Reading a minibinder's interface with a bacterial cupin domain

The surface that this binder covers is a patchwork of strands, loops and a little helix on a bacterial cupin type-1 domain-containing protein. It offers exposed backbone, a few aromatic and aliphatic side chains, and many charged groups. The binder, a 69-residue minibinder, lays two helices across it.

Target sequence: MFVRNLLNCPEFTAGDGTQLRELLHPDKAALALRYSLAHATVPAGRTSTPHSLKTSEVYYILQGQGTMHIDNEAQAVKPGDAIYIPPGARQYIHNNGTDALVFLCIVDPAWRQEDETIYE

Starting binder: GLKFSKDQEQGMRNAEKTFRMSVKRTLREAAESGGAISAKEIMANIQKPFDRWMAAMERRIKEAEEAQQ

The predicted pose of the binder on its target:
């Protein structure tokens, strides 16, 4: 059985400015997964840097209030929302709230740095 | 010598930019902290982005080696 607790995952600042913890990644453990799972936090009033992935991504919102931007579309998001981000889409998320915006990131195939383009 | 496709070169540039942005943001947070973030913490926060970047480079080199066998 493979179980990983969030508090045992080192937090770091990702290239898009989110505070990230990697939970499950097939390159880092013997897991028969094609996708990766991470935990992300955007502090109140902050916005992630626009970026795209060659792969598909899903955000699942755990806490907070935000505005998700995908290409030319924008939509308010709240806890319990799952957000599909298509391959190649330009994405960023803004924390509209006074608390941290917290969400899971599922990337399929698993997130790898060469797949990400950051639009500074 | 190893040769990289245009897509592989773009992937390597993307990975470098992601690493540079992670470092830039880490240093900005430390500067804004008024000394609350130690040098040891700064280095620890950079280690994971560095490891991700190194892994990306290793994958690209391995791909190029396999393509030229």
């Amino acid at each position: 059985m493979f179980v990983r607790n969030l508090l045992n995952c080192p937090e770091f600042t990702a290239g898009d400015g989110t505070q990230l913890r990697e939970l499950l990644h097939p390159d880092k453990a013997a897991l028969a997964l094609r996708y990766s799972l991470a935990h992300a936090t955007v502090p109140a009033g902050r916005t992630s840097t626009p970026h795209s992935l060659k792969t598909s991504e899903v955000y699942y919102i755990l806490q907070g209030q935000g505005t998700m931007h995908i290409d030319n579309e924008a939509q308010a998001v709240k806890p319990g929302d799952a957000i599909y981000i298509p391959p190649g889409a330009r994405q960023y998320i803004h924390n509209n709230g006074t608390d941290a915006l917290v969400f899971l990131c599922i990337v399929d195939p698993a997130w790898r740095q060469e797949d990400e383009t950051i639009y500074e | 010598g190893l040769k990289f496709s245009k897509d592989q070169e773009q992937g390597m540039r993307n990975a470098e930019k992601t690493f540079r942005m992670s470092v830039k943001r880490t240093l900005r947070e430390a500067a804004e902290s008024g000394g609350a973030i130690s040098a040891k913490e700064i280095m620890a926060n950079i280690q994971k982005p560095f490891d991700r970047w190194m892994a990306a480079m290793e994958r690209r080199i391995k791909e190029a080696e396999e393509a030229q066998q």

Nothing here is measured in a laboratory: every structure and every outcome is a computed prediction. Each variant is made from the best design so far, called the current lead, and is compared with it.

How does a variant carrying P49A and K62A bind compared with the starting design? It is predicted to bind more weakly. Both positions lie in the binder's second helix, where P49 rests against the target's F12 and K62 has no lasting contact. The variant cannot be placed reliably on the target. Losing the proline's packing is a plausible cause, but the two mutations are not separated. The starting design remains the lead.

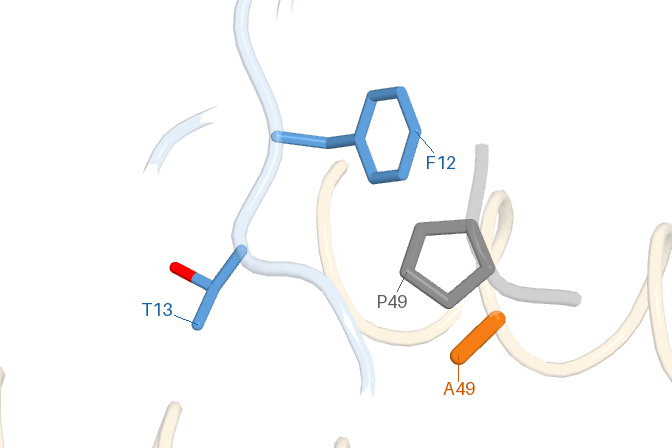
P49A beside target F12 and T13, with the old side chain in gray, the new one in orange and target residues in blue. The close-ups each come from a single predicted structure, whose polar contacts are dashed; only those that persist from model to model count as bonds in the text.

Is R25H beneficial, detrimental or neutral? It is predicted to be strongly beneficial. In the first helix, the binder's arginine packs against target T13 and G17 and hydrogen-bonds to T49 and the backbone of G15. Histidine does all the same things, so the contacts do not explain the gain, although a compact ring may hold them with less loss of flexibility. R25H is carried forward.

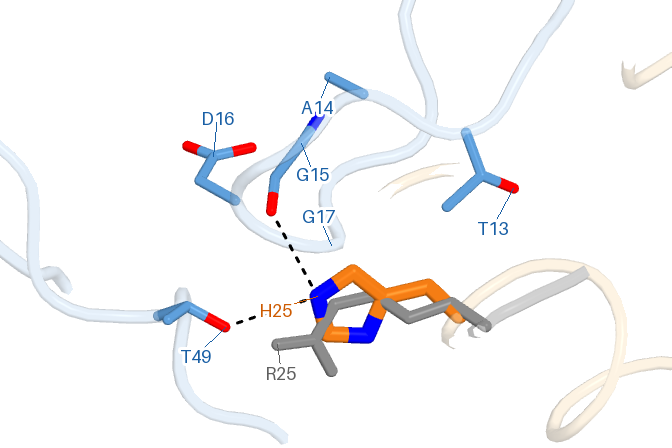
R25H with target residues T13 through G17 and T49.

Does R59K show enhanced affinity over the current lead? No, its predicted affinity is diminished. From the second helix, R59 forms salt bridges with target D27 and E114 and lies against target R112 despite their shared charge. Lysine keeps the E114 bridge and the nearby positive charge but loses the D27 bridge and the packing. Arginine's broad, flat tip probably spans this site better, and the lead keeps it.

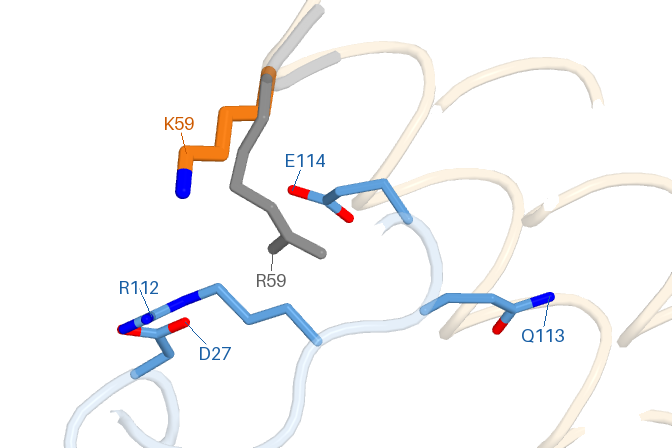
R59K among target D27, R112, Q113 and E114.

Do R28Q and R59Q together improve binding? No, they make predicted binding much worse. The binder's R28, in the first helix, sits near the like-charged target R46, while R59 pairs with target D27 and E114. No dependable binding arrangement emerges for the variant. Neutral glutamine cannot form those salt bridges, which may contribute, but either mutation could share the blame. Neither is kept.

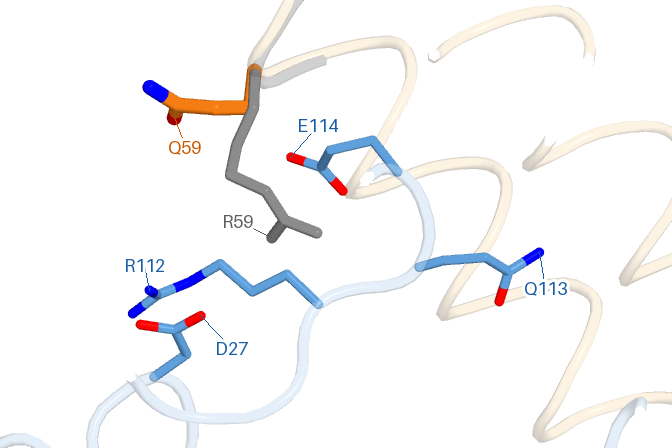
R59Q, overlaid on the earlier design's pose, near target D27, R112, Q113 and E114.

Does pairing R28Q with A56Y tighten or loosen the modelled complex? It loosens it. Q28 has no persistent target contact. In the second helix, A56 only grazes target Q113 and E114, whereas tyrosine packs against both. Meanwhile binder R59 loses its bridge to target D27 and its packing with R112, and binder N14 stops packing against target E116. The large ring may displace its neighbours, though its effect is not isolated. The lead stands.

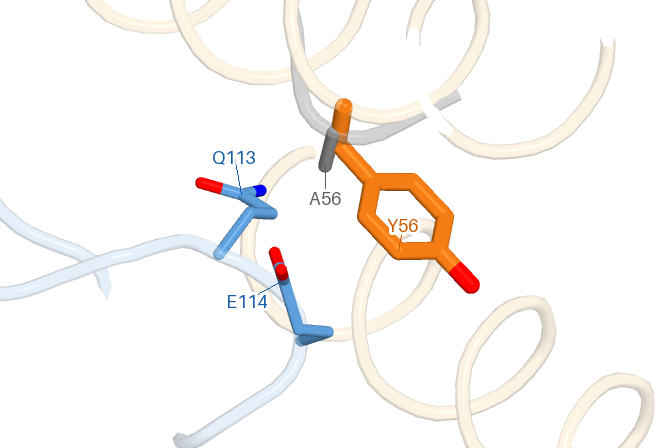
A56Y next to target Q113 and E114.

In which direction do G11S and A56L push binding? Downward, in the prediction. G11, in the first helix, just brushes target E114, and serine makes no stable contact there. L56 presses against target Q113 and E114. Hydrogen bonds shift elsewhere: binder T26 and N45 gain them with target T13, binder T18 switches from target E116 to Q113, and binder A15 loses its bond to Q113. New contacts need not add up to a better interface, and the pair is dropped.

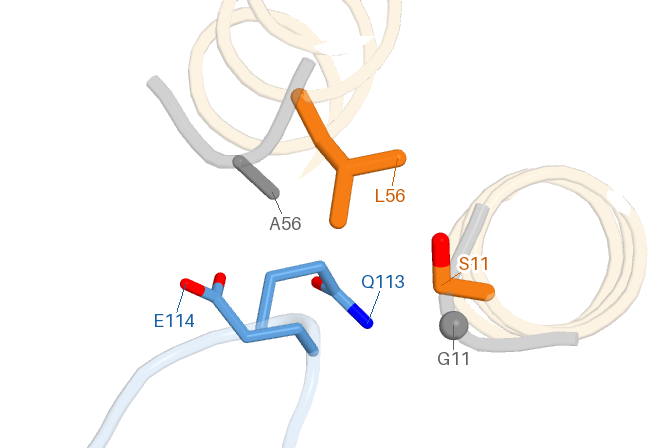
A56L and G11S with target Q113 and E114.

How does A56L alone compare with the current lead? It is predicted to bind far more weakly. Leucine packs against target E114, binder N14 trades its hydrogen bond with target T117 for contact with E114, and binder R59 comes away from target R112. Extra bulk at position 56 seems to disturb the fit, so alanine stays. The milder loss in the previous variant suggests that G11S cushions the leucine, for reasons the contacts leave unclear.

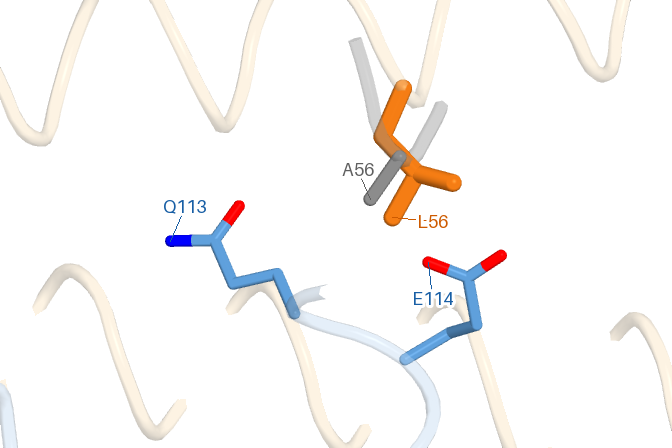
A56L beside target Q113 and E114.

Would you call A15H helpful, harmful or neutral? It is predicted to be very harmful. A15, in the first helix, nestles against target Q113 and hydrogen-bonds to it through its own backbone. With histidine there, the binder has no convincing position on the target. The ring is probably too bulky for so close an approach, and the mutation is discarded.

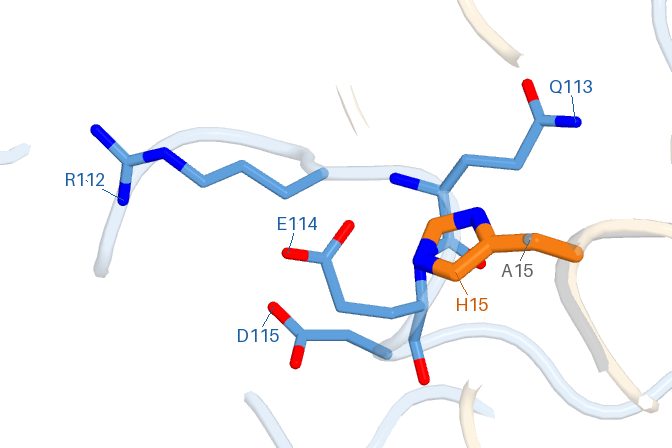
A15H, overlaid on the earlier design's pose, with target R112 through D115.

Does R28E enhance affinity? No, predicted affinity falls sharply. Binder R28 lies near target R46, so reversing its charge might seem to turn repulsion into attraction. Yet the variant yields no trustworthy complex, and the contacts do not say why. One close pair of like charges is a poor guide on its own, and R28 stays.

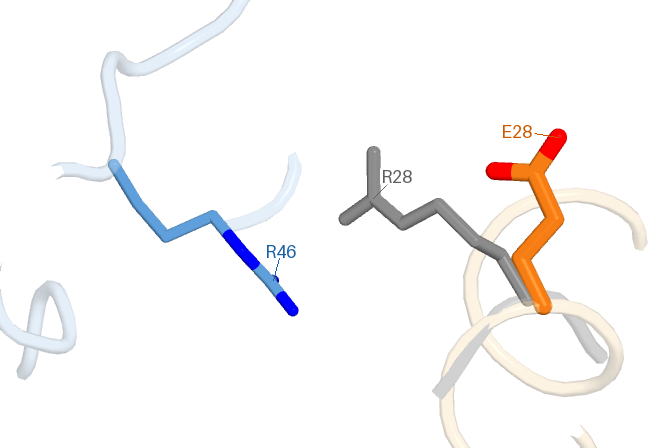
R28E, overlaid on the earlier design's pose, near target R46.

Do M21F and K48R improve binding? No, they worsen it in the model. In the first helix, phenylalanine keeps methionine's packing against target G15, I118 and E120 and adds T49. In the second, K48 touches target F12 and bridges to target E22, close to the positive target K28. Arginine keeps F12, gives up the bridge, and reaches target P10 and the backbone of E11. The loss cannot be assigned to either mutation, and both are left behind.

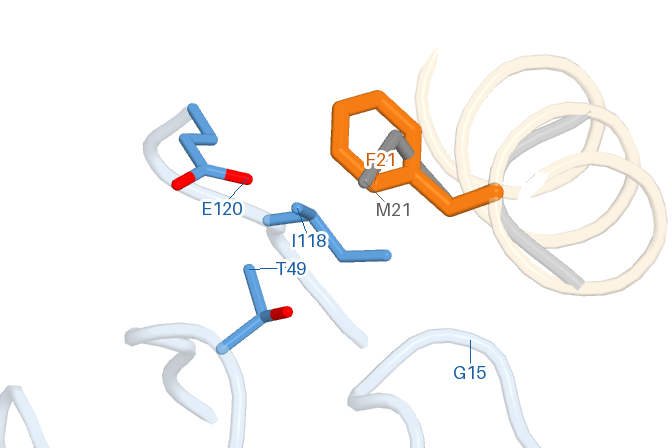
M21F among target G15, T49, I118 and E120.

Does S22N tighten or loosen the modelled complex? It loosens it greatly. The binder's S22, in the first helix, hydrogen-bonds to the target backbone at T13 and G15, and the asparagine variant finds no reliable placement. Asparagine can form hydrogen bonds too, but backbone partners have little freedom to adjust, so serine's short reach probably matters. The lead is unchanged.

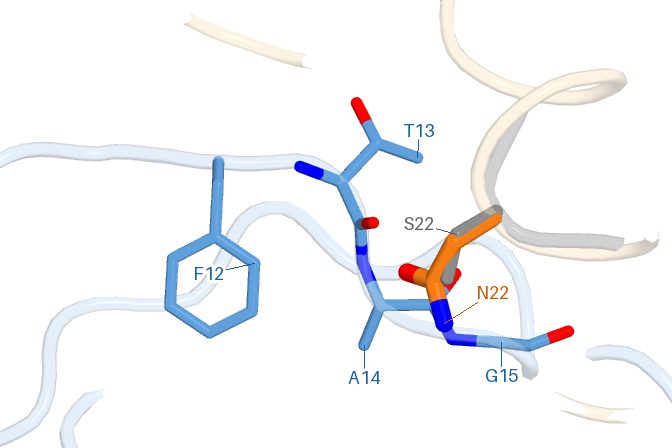
S22N, overlaid on the earlier design's pose, with target F12 through G15.

Which way does S22Q move binding? Steeply downward, by prediction. Glutamine puts a still longer side chain where serine meets the backbone of target T13 and G15, and again the bound arrangement is uncertain. This supports the inference that polarity alone cannot replace the small hydroxyl. Serine is retained.

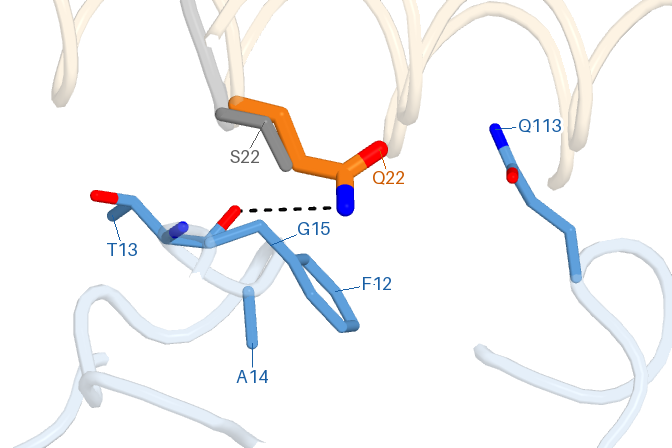
S22Q with target F12 through G15 and Q113.

How does K48I bind compared with the current lead? It is predicted to bind more tightly. Isoleucine gives up lysine's salt bridge with target E22, but it removes the positive charge near target K28 and packs against target P10 as well as F12. Binder N14 also gains a hydrogen bond to the backbone of target E114. The proline and phenylalanine rings appear to suit a branched hydrophobic neighbour. K48I joins R25H in the lead.

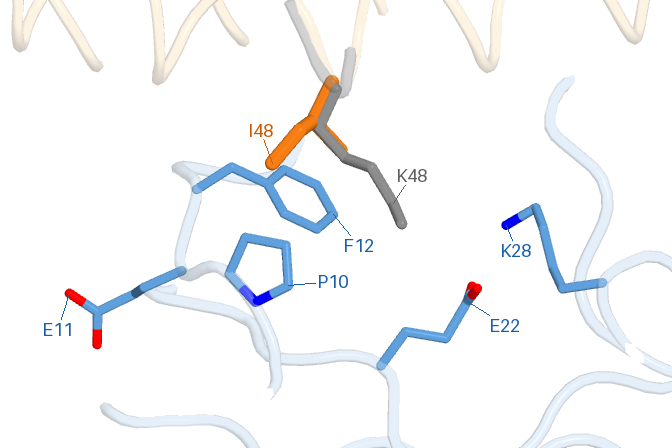
K48I with target P10, E11, F12, E22 and K28.

Is A15D beneficial, detrimental or neutral? The prediction is neutral. Aspartate keeps alanine's packing and backbone hydrogen bond with target Q113. Binder W53 and A56 gain contacts with Q113, and binder R28 with target R46, while binder N14 and T18 lose some around target E114 and E116. These shifts may cancel out. The position seems to accommodate aspartate more easily than the larger histidine, but the lead keeps alanine.

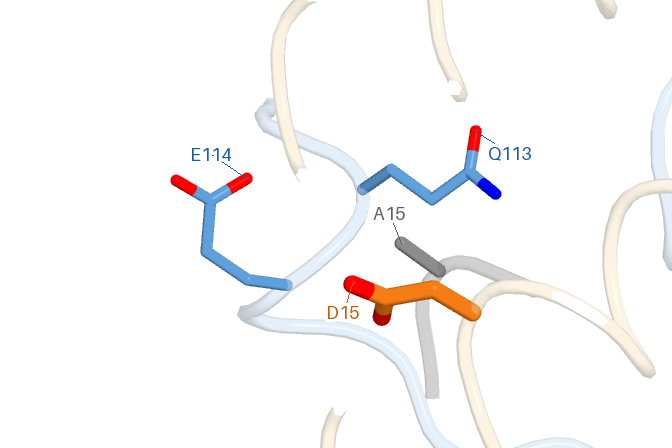
A15D beside target Q113 and E114.

Do R52D and R60I together enhance affinity? Yes, predicted affinity is enhanced. Both are in the second helix. R52 lies against target F12 and W111 and bridges to target E22, but sits near the positive target K28. Aspartate instead forms a salt bridge with K28 and packs against target W111 and Q113. I60 keeps arginine's packing against target E114 without placing a like charge near target K54.

Elsewhere, the backbones of binder P49 and W53 gain hydrogen bonds to target Q113, while binder A15 and T18 lose theirs to target Q113 and E116, respectively. Both mutations plausibly relieve repulsion, though neither can be credited alone. Both enter the lead.

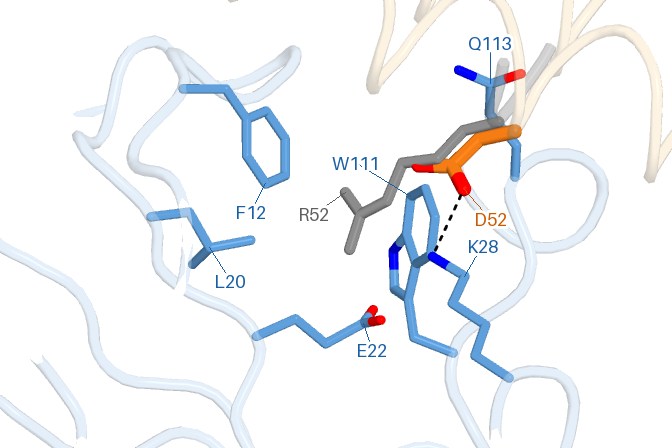
R52D among target F12, L20, E22, K28, W111 and Q113.

Does K17Y improve binding? No, it is roughly neutral in the model. The binder's K17, in the first helix, leans on target I118 and hydrogen-bonds to its backbone. Tyrosine keeps only the packing, and binder M21 and E29 lose packing against target E120 and T13, respectively. The lysine's hydrogen bond thus seems dispensable, but with nothing gained the lead stays as it is.

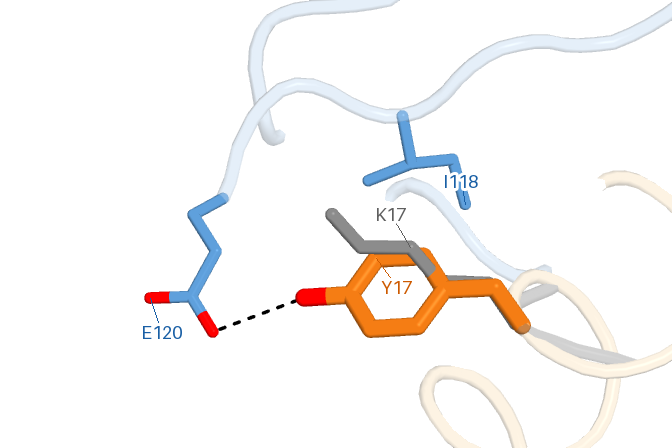
K17Y near target I118 and E120.

Does combining S22Q with K24I tighten or loosen the modelled complex? It loosens it. This time glutamine can be placed: it bonds to the backbone of target T13, touches A14 and bonds to Q113, but lacks serine's bond to target G15. In the first helix, K24 only skims target E120, and isoleucine makes no lasting contact. Binder H25 loses its bond to target T49, binder E29 its packing against T13, and binder E32 its salt bridge with target R46.

The longer side chain may nudge this helix out of place. The penalty is smaller than for S22Q alone, but the lead has also changed since then, so the difference cannot be attributed to K24I. Neither mutation is adopted.

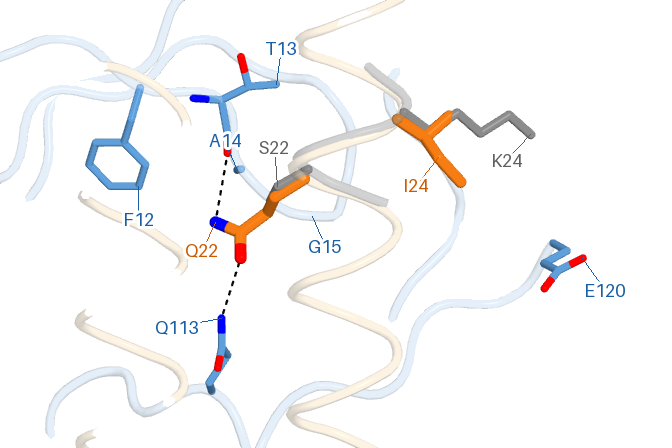
S22Q and K24I with target F12 through G15, Q113 and E120.

In which direction does E29Y push binding? Hardly anywhere, as predicted binding stays about level. E29, in the first helix, touches and hydrogen-bonds to target T13. Tyrosine packs against target T13 and Q19 and bonds to the backbone of target G17 instead. This looks like an even trade, and glutamate remains.

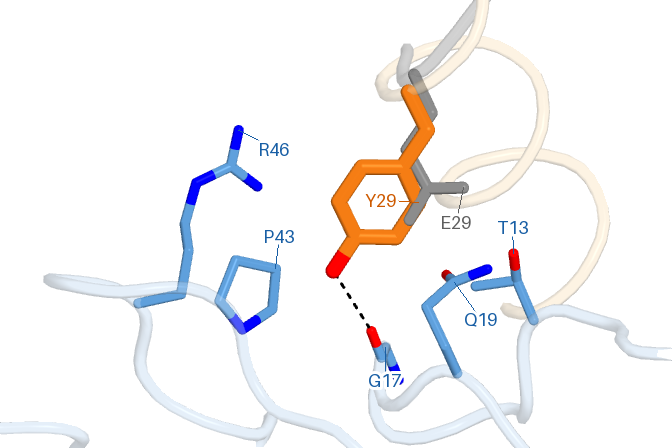
E29Y with target T13, G17, Q19, P43 and R46.

The best design of the series carries R25H, K48I, R52D and R60I. It is predicted to bind far better than the starting design, and its interface is modelled with confidence.

Final binder: GLKFSKDQEQGMRNAEKTFRMSVKHTLREAAESGGAISAKEIMANIQIPFDDWMAAMERIIKEAEEAQQ

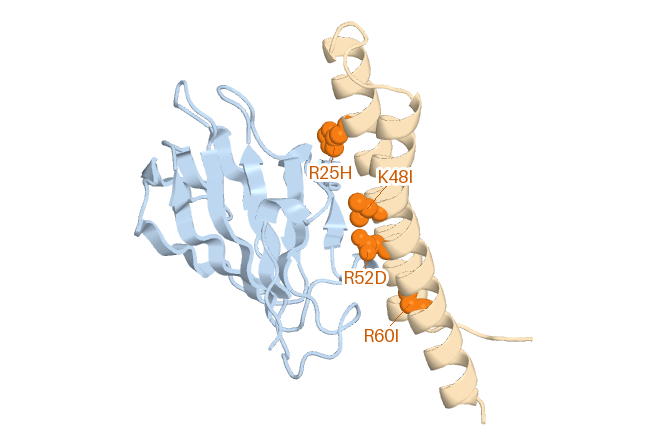
The whole final complex, with the target in pale blue, the binder in pale orange and the side chains that differ from the start as orange spheres.

What does this target want from a binder? Along the first helix, the predictions favor compact hydrogen-bonding side chains facing target T13 through G17: serine at binder position 22 and histidine at 25. Around them, binder M21 supplies packing, N14, A15 and T18 meet the target around Q113 and E114, and E32 pairs with target R46. Binder positions 17 and 29 tolerate tyrosine, and 15 tolerates aspartate, without predicted gain.

Along the second helix, the predictions favor hydrophobic isoleucine at 48 against target P10 and F12, and arginine at 59 spanning target D27 and E114. They also favor, as a pair, aspartate at 52 opposite target K28 and isoleucine at 60 against target E114. They disfavor a histidine ring at binder position 15, longer amides at 22, bulk at 56, lysine at 59 and glutamate at 28, however attractive that charge reversal looks on paper.